Researcher: The target is the biotin carboxyl carrier protein of a bacterial glutaconyl-CoA decarboxylase, possibly just one domain of it.

Target: MWEGERLIEAQLKRGGKTQVADQSKGTPVVVPMVGKIIAVDVKVGDKVEENSQMALLEAMKMEIPVVAPVSGTIKELNVSVGQTVQADTVLAVIE

Starting minibinder, 64 residues: SSHKIRKLARILAWFVKLYKRPVALYMEAARRGDREKARRYRRIARTNFRNARKVLRELKALLA

The two are predicted to dock like this:
């Protein structure tokens, strides 16, 4: 139990370091693994709550909800349905 | 292989994070009587839990 929580917290603190193109502050929403976007449930300008579903990723024969890590407004949306993405792809930015 | 094990462990950590938070949000929504939010958070929590169990089974098979 405690190892899993520490790994999650370390990944959260480590993420977001490669945002040289980020002109405004925001929280990047990253994907956890290579897969295909099979649904996008938000658009730029939508208000989202923490843990609301933004997209659905198909990988390893699973449908994986990609959820908002924070509450805020969708500033950027960088994926579309049908797109294959890599681990650590920034799917969206929330402010 | 150790690369696949590390990848699956990272994915499991992602699902564990997603599992804990929607359970808390479900309880908050239920206490407020917000049935629509409660159903949404419960569904996300169930899906994440199911996915986490699948990843854990694959990890156990690789470590056997």
């Amino acid at each position: 139990m405690w190892e899993g929580e520490r790994l999650i917290e370390a990944q959260l603190k480590r993420g977001g370091k490669t945002q040289v193109a980020d002109q405004s502050k925001g929280t990047p929403v990253v994907v956890p693994m290579v897969g295909k976007i099979i649904a996008v449930d938000v658009k730029v300008g939508d208000k989202v709550e923490e843990n609301s579903q933004m997209a659905l990723l198909e990988a390893m024969k699973m449908e994986i909800p990609v959820v908002a890590p924070v509450s805020g407004t969708i500033k950027e949306l960088n994926v579309s349905v049908g797109q294959t993405v890599q681990a650590d792809t920034v799917l969206a930015v929330i402010e | 292989s150790s690369h696949k094990i590390r990848k699956l462990a990272r994915i499991l950590a992602w699902f564990v994070k997603l599992y804990k938070r929607p359970v808390a949000l479900y309880m908050e929504a239920a206490r407020r009587g917000d049935r629509e939010k409660a159903r949404r958070y419960r569904r996300i929590a169930r899906t994440n839990f199911r996915n986490a169990r699948k990843v854990l089974r694959e990890l156990k098979a690789l470590l056997a």

Where is the site?

Modeller: The binder's two helices lie against the target's strand from Met62 to Val67 and nearby loops, including Pro32 to Met33 and Glu49 to Gln53. None of these binders has been made or assayed, so every structure and binding effect is a prediction. Each trial is compared with the template, the best design so far.

Researcher: The first trial combines Arg21Gln and Pro22Ala. The binder's Arg21 forms a salt bridge with target Glu50, and Pro22 rests on target Asn51.

Modeller: The pair is predicted to be harmful, with no reliable pose. Losing the charge or the rigid proline could be responsible.

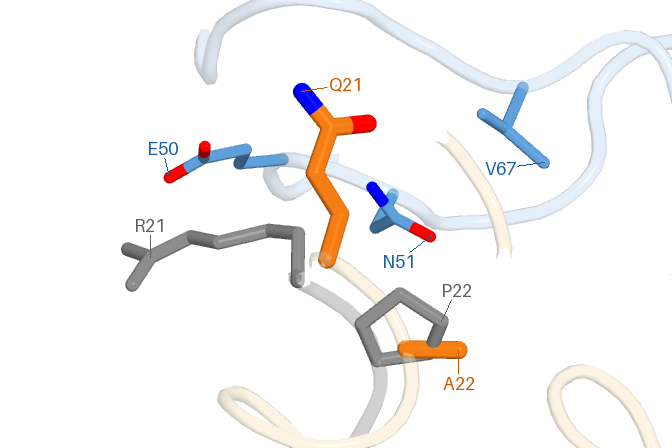
Arg21Gln and Pro22Ala near target Glu50, Asn51 and Val67, with old side chains gray, new ones orange and target residues blue. Dashes in these pictures mark polar contacts in a single prediction; only those that persist from model to model count as bonds in the text.

Researcher: What about Phe15Trp with Leu18Ile? Phe15 packs against target Met62 and Ile64, while Leu18 only grazes target Asn51, Pro65 and Val67.

Modeller: Together they are predicted to be deleterious, and the placement becomes uncertain. Tryptophan may be too bulky, or isoleucine may suit the helix less well.

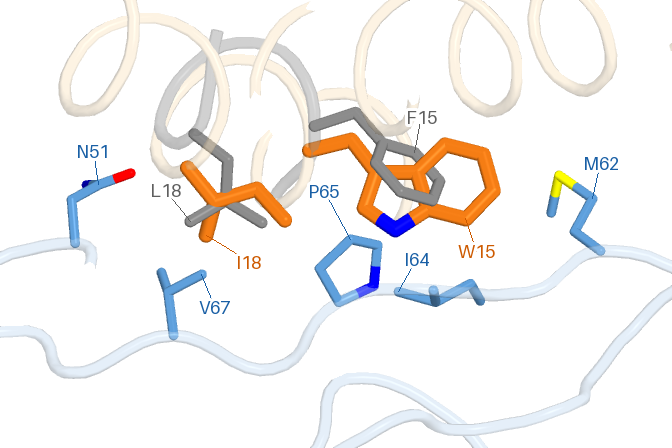
Phe15Trp and Leu18Ile beside target Met62, Ile64 and Pro65.

Researcher: Next come Ile11Gly and Val16Trp. Ile11 touches target Met33, and Val16 touches target Ile8.

Modeller: This is predicted to be harmful, leaving no dependable pose. Glycine removes a hydrophobic side chain and tends to loosen helices, though the large tryptophan could also interfere.

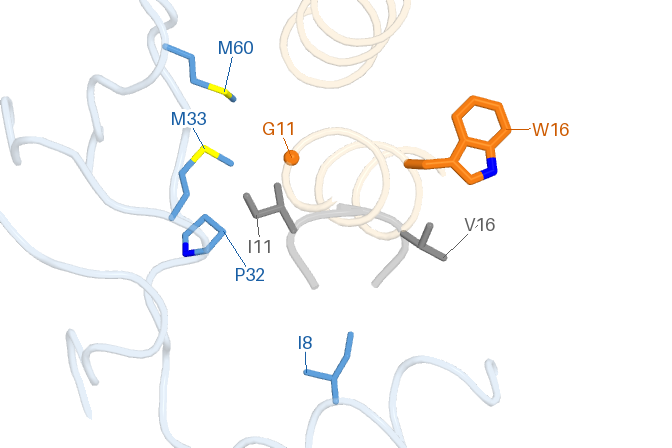
Ile11Gly and Val16Trp with target Ile8, Pro32, Met33 and Met60.

Researcher: And Pro22Ala alone, at the contact with target Asn51?

Modeller: Even alone it is predicted to be deleterious, and the binder has no settled position. Proline may shape the backbone here, so this mutation could account for the first trial's result.

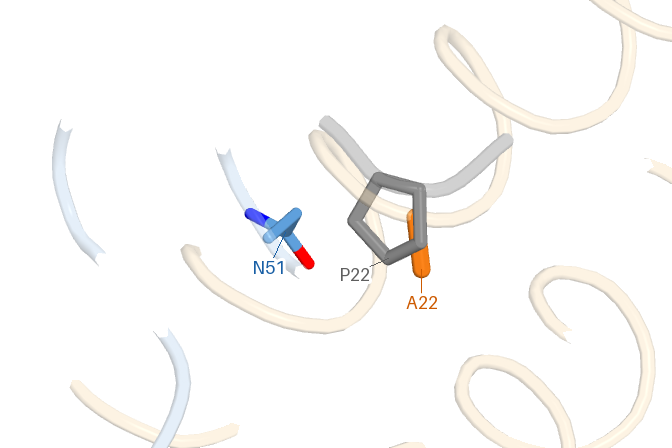
Pro22Ala next to target Asn51.

Researcher: Now take Phe15Tyr, Arg21Gln and Ile44Arg. The old residues meet the target at Met62 and Ile64, at Glu50, and at Val67, respectively.

Modeller: The combination is predicted to be harmful, with the docking unresolved. It puts polar groups into hydrophobic contacts and removes a salt bridge, but those effects can't be separated.

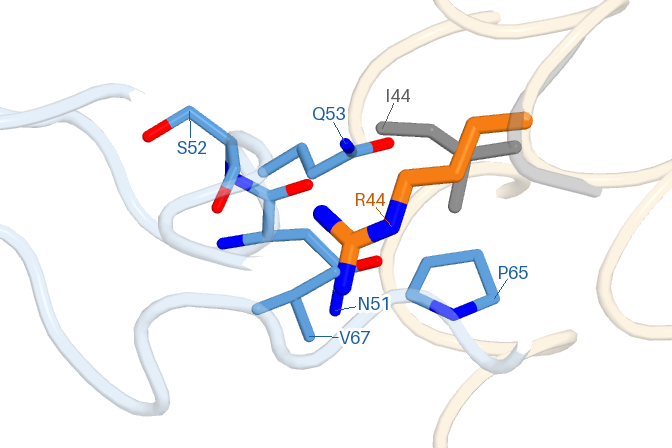
Ile44Arg among target Gln53, Pro65 and Val67.

Researcher: How about Arg21Thr with Lys37Arg? Arg21 pairs with target Glu50, and Lys37 with target Glu49.

Modeller: They are predicted to be deleterious, and no trustworthy pose emerges. Position 37 stays positive, which makes the short, uncharged threonine the likelier cause, though it isn't isolated.

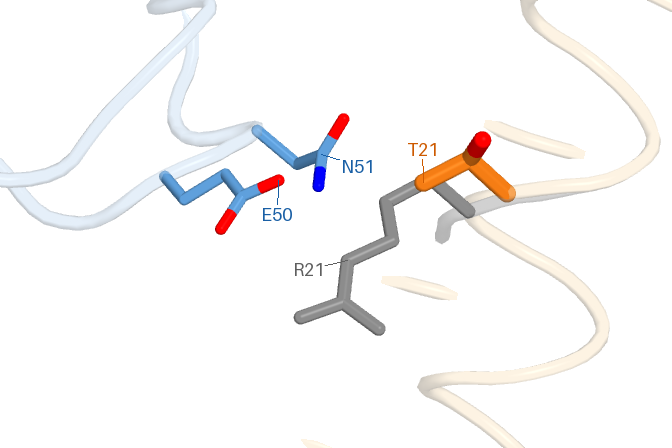
Arg21Thr beside target Glu50 and Asn51.

Researcher: What does Lys37Pro do, replacing the partner of target Glu49?

Modeller: It is predicted to be neutral, so the template stays. The pose shifts and the proline makes no lasting target contact, suggesting that this salt bridge is dispensable.

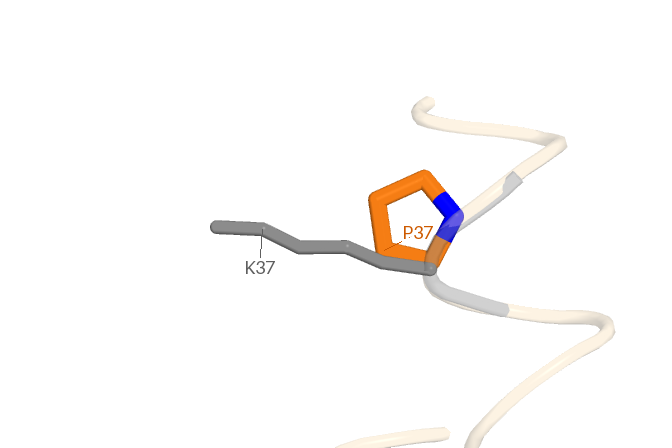
Lys37Pro, with no target residue near enough to be drawn.

Researcher: Then Lys20Glu with Arg21Gln? Lys20 has no regular target contact, and Arg21 bridges to target Glu50.

Modeller: That pairing is predicted to be harmful, without a clear pose. Both mutations make the binder more negative near an acidic loop, which may weaken the attraction.

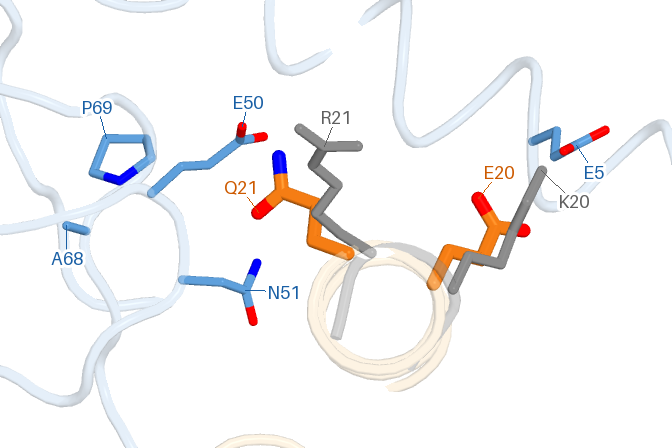
Lys20Glu and Arg21Gln near target Glu5, Glu50 and Asn51.

Researcher: On the second helix, Thr47 packs against target Pro65. What happens with Thr47Met?

Modeller: It is predicted to be beneficial and joins the template. Met47 touches target Glu63 as well as Pro65. The binder's Arg43 also gains a hydrogen bond to target Gln53, and Lys54 reaches target Lys61. A long, flexible side chain probably covers the strand better than threonine.

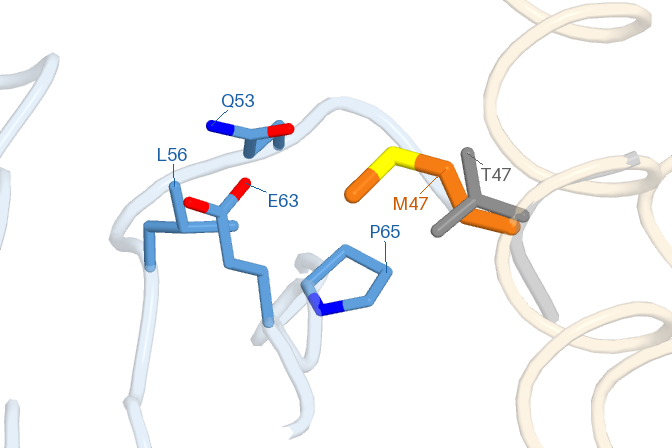
Thr47Met with target Gln53, Leu56, Glu63 and Pro65.

Researcher: Consider Lys37Leu with Asn51Asp. Lys37 pairs with target Glu49. The binder's own Asn51 lies against target Met62 and hydrogen-bonds to the backbone of target Glu63.

Modeller: These are predicted to be very harmful, with no credible pose. Since Lys37 was replaceable earlier, suspicion falls on aspartate, whose side chain cannot donate a hydrogen bond and brings negative charge near Glu63.

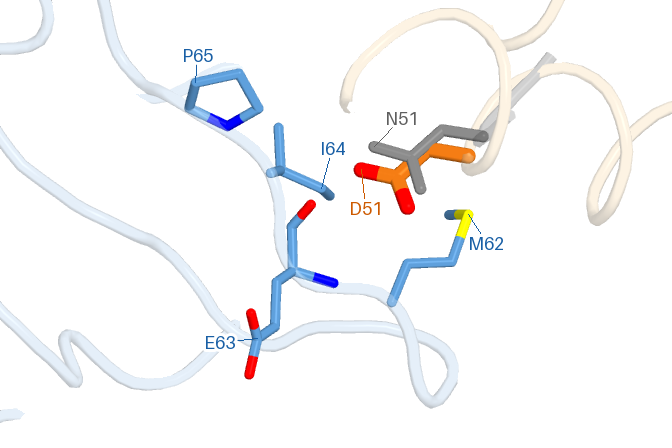
The binder's Asn51Asp against target Met62, Glu63, Ile64 and Pro65.

Researcher: What of Ile44His? Ile44 now touches target Gln53, Pro65 and Val67.

Modeller: It is predicted to be strongly deleterious, and the binder can't be placed reliably. A flat, polar ring probably fits this largely hydrophobic patch poorly.

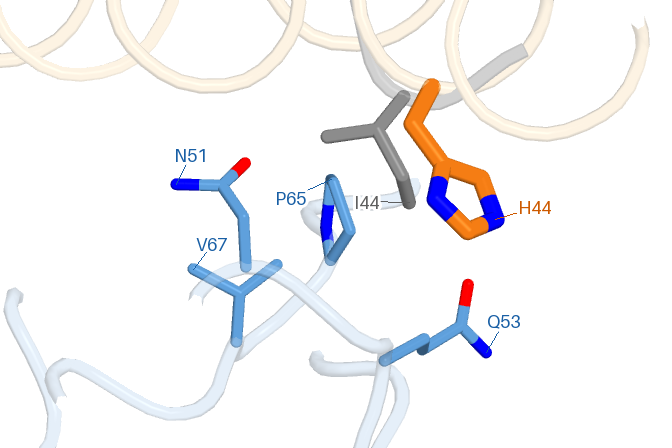
Ile44His beside target Asn51, Gln53, Pro65 and Val67.

Researcher: Next are Leu18Glu and Asn48Phe. Leu18 has no consistent target contact, and Asn48 just brushes target Pro65.

Modeller: The pair is predicted to be highly beneficial, and both enter the template. Phe48 packs against Pro65, which the binder's Ile44 stops touching, while Glu18 makes no regular contact. Aromatic rings pack well against proline, so phenylalanine is the plausible source, but neither mutation appears alone.

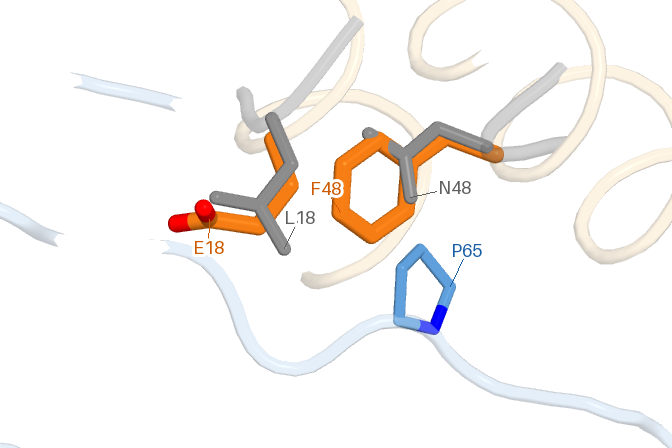
Leu18Glu and Asn48Phe with target Pro65.

Researcher: And Asn51His on the binder, where asparagine meets target Met62 and the Glu63 backbone?

Modeller: This is predicted to be severely harmful, leaving the pose undetermined. With both histidine and aspartate in poorer designs, the backbone bond seems to need asparagine's particular size and amide geometry.

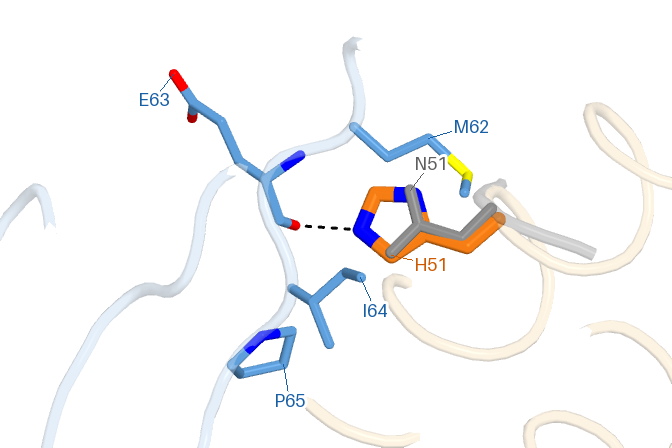
The binder's Asn51His beside target Met62, Glu63, Ile64 and Pro65.

Researcher: What about Arg43Lys with Met47Ile? Arg43 hydrogen-bonds to target Gln53, and Met47 rests on target Pro65.

Modeller: They are predicted to be highly deleterious. Lys43 has no stable target contact, although Ile47 keeps Pro65 and the binder's Ile44 regains it. The lost hydrogen bond or isoleucine's shorter, branched shape could explain the drop.

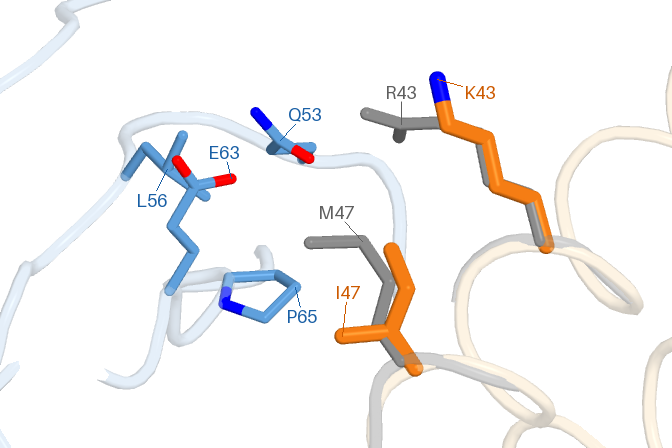
Arg43Lys and Met47Ile near target Gln53, Leu56, Glu63 and Pro65.

Researcher: Now Trp14Tyr, Arg40Glu and Tyr41Gln. Trp14 touches target Pro32 and Ile64, Arg40 forms a salt bridge with target Glu49, and Tyr41 lies against target Asn51.

Modeller: The set is predicted to be helpful and becomes the template. Tyr14 covers target Pro32 and Met33, Glu40 rests on target Ser52, and Gln41 hydrogen-bonds to target Asn51's side chain and backbone. Elsewhere on the binder, Phe15 reaches target Met33, Lys37 bonds to target Glu50's backbone, and Arg21 packs against target Asn51 as Pro22 leaves it. The added hydrogen bonds may outweigh the lost salt bridge, but no single mutation can take the credit.

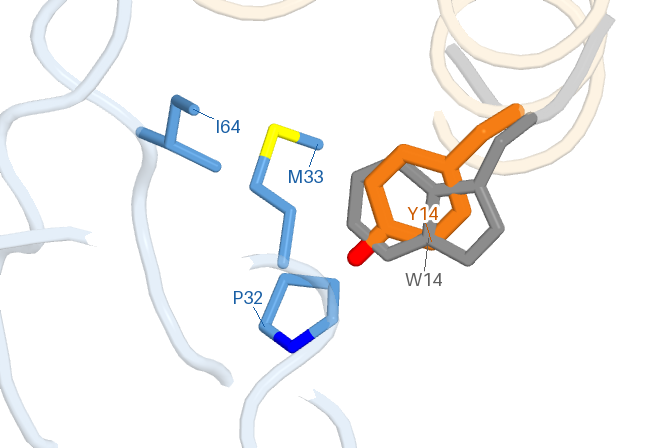
Trp14Tyr with target Pro32, Met33 and Ile64.

Researcher: How does Arg21Lys fare, now that Arg21 touches and hydrogen-bonds to target Asn51?

Modeller: It is predicted to be harmless, with no clear gain, so arginine stays. Lysine packs against target Glu50 and Asn51 and trades the hydrogen bond for a salt bridge to Glu50. Either long, positive side chain seems to serve.

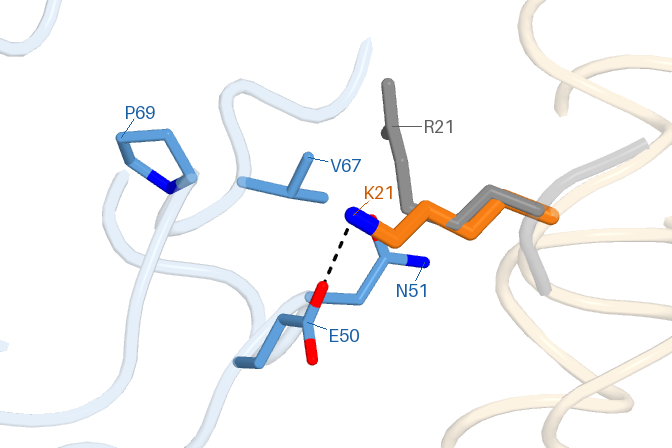
Arg21Lys near target Glu50, Asn51, Val67 and Pro69.

Researcher: Take Tyr14Leu, Glu40Gln and Ile44Gly. Tyr14 covers target Pro32 and Met33, Glu40 touches target Ser52, and Ile44 touches both Ser52 and target Val67.

Modeller: Together they are predicted to be very harmful, and no convincing pose remains. Glycine probably leaves a gap over Val67, though losing the aromatic ring at position 14 may contribute.

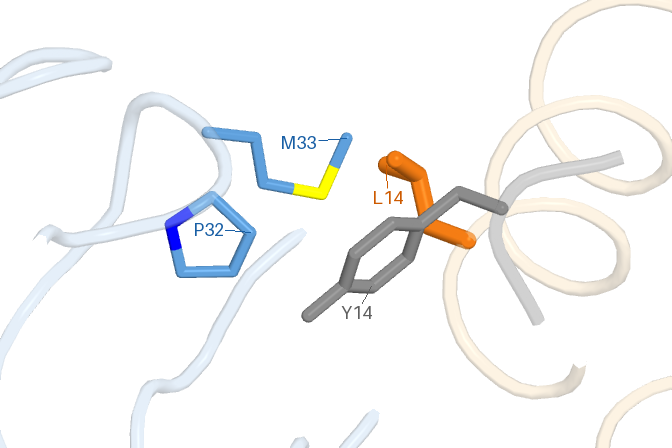
Tyr14Leu beside target Pro32 and Met33.

Researcher: What about Met47Leu with Phe48Trp? Both old residues touch target Pro65, and Met47 also reaches target Glu63.

Modeller: This is predicted to be deleterious. Leu47 keeps those contacts and Trp48 adds target Ile64 to Pro65, but the binder's Ile44 loses target Val67. The larger ring may push the helix out of place, though leucine's part is unknown.

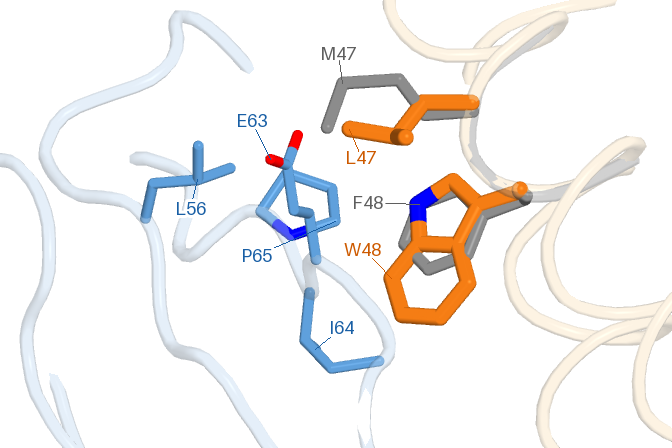
Met47Leu and Phe48Trp against target Leu56, Glu63, Ile64 and Pro65.

Researcher: And Met47Asn, Lys54Gln and Val55Arg? Met47 meets target Glu63 and Pro65, while Lys54 and Val55 lie against target Met62.

Modeller: The trio is predicted to be strongly deleterious, with no well-defined pose. Polar replacements for methionine and valine probably spoil the packing along the strand, but the blame can't be divided.

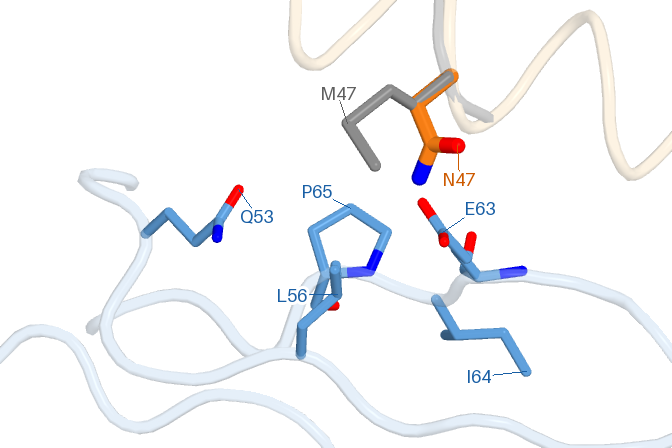
Met47Asn near target Leu56, Glu63, Ile64 and Pro65.

Researcher: Which design comes out best overall?

Modeller: The template carrying Trp14Tyr, Leu18Glu, Arg40Glu, Tyr41Gln, Thr47Met and Asn48Phe. It is predicted to bind far better than the start, with a confidently modelled interface.

Final design: SSHKIRKLARILAYFVKEYKRPVALYMEAARRGDREKAREQRRIARMFFRNARKVLRELKALLA

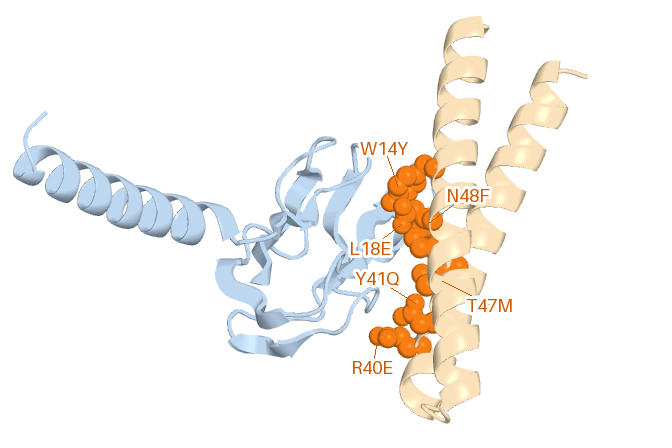
The whole final complex, with the target pale blue, the binder pale orange and side chains that differ from the start as orange spheres.

Researcher: So what does this target want from a binder?

Modeller: The predictions favor close hydrophobic packing along its strand. On the binder, that means isoleucine at 44 over target Val67, methionine at 47 and phenylalanine at 48 over target Pro65, and asparagine at 51 bonding to target Glu63's backbone. The binder's Phe15, Lys54 and Val55 surround target Met62, while Tyr14 covers target Pro32 and Met33.

At the polar edge, they favor binder Gln41 for target Asn51, Arg43 for target Gln53, and arginine or lysine at 21. The binder's Pro22 is worth keeping, while Lys37's salt bridge appears optional. The choices at 44, 47, 51 and 22 have support from single mutations, and most others rest on combined changes or modelled contacts.

The predictions argue against histidine at 44 or 51 and alanine at 22. More tentatively, avoid glycine or polar replacements at hydrophobic contacts, aspartate at 51, and tryptophan at 15 or 48.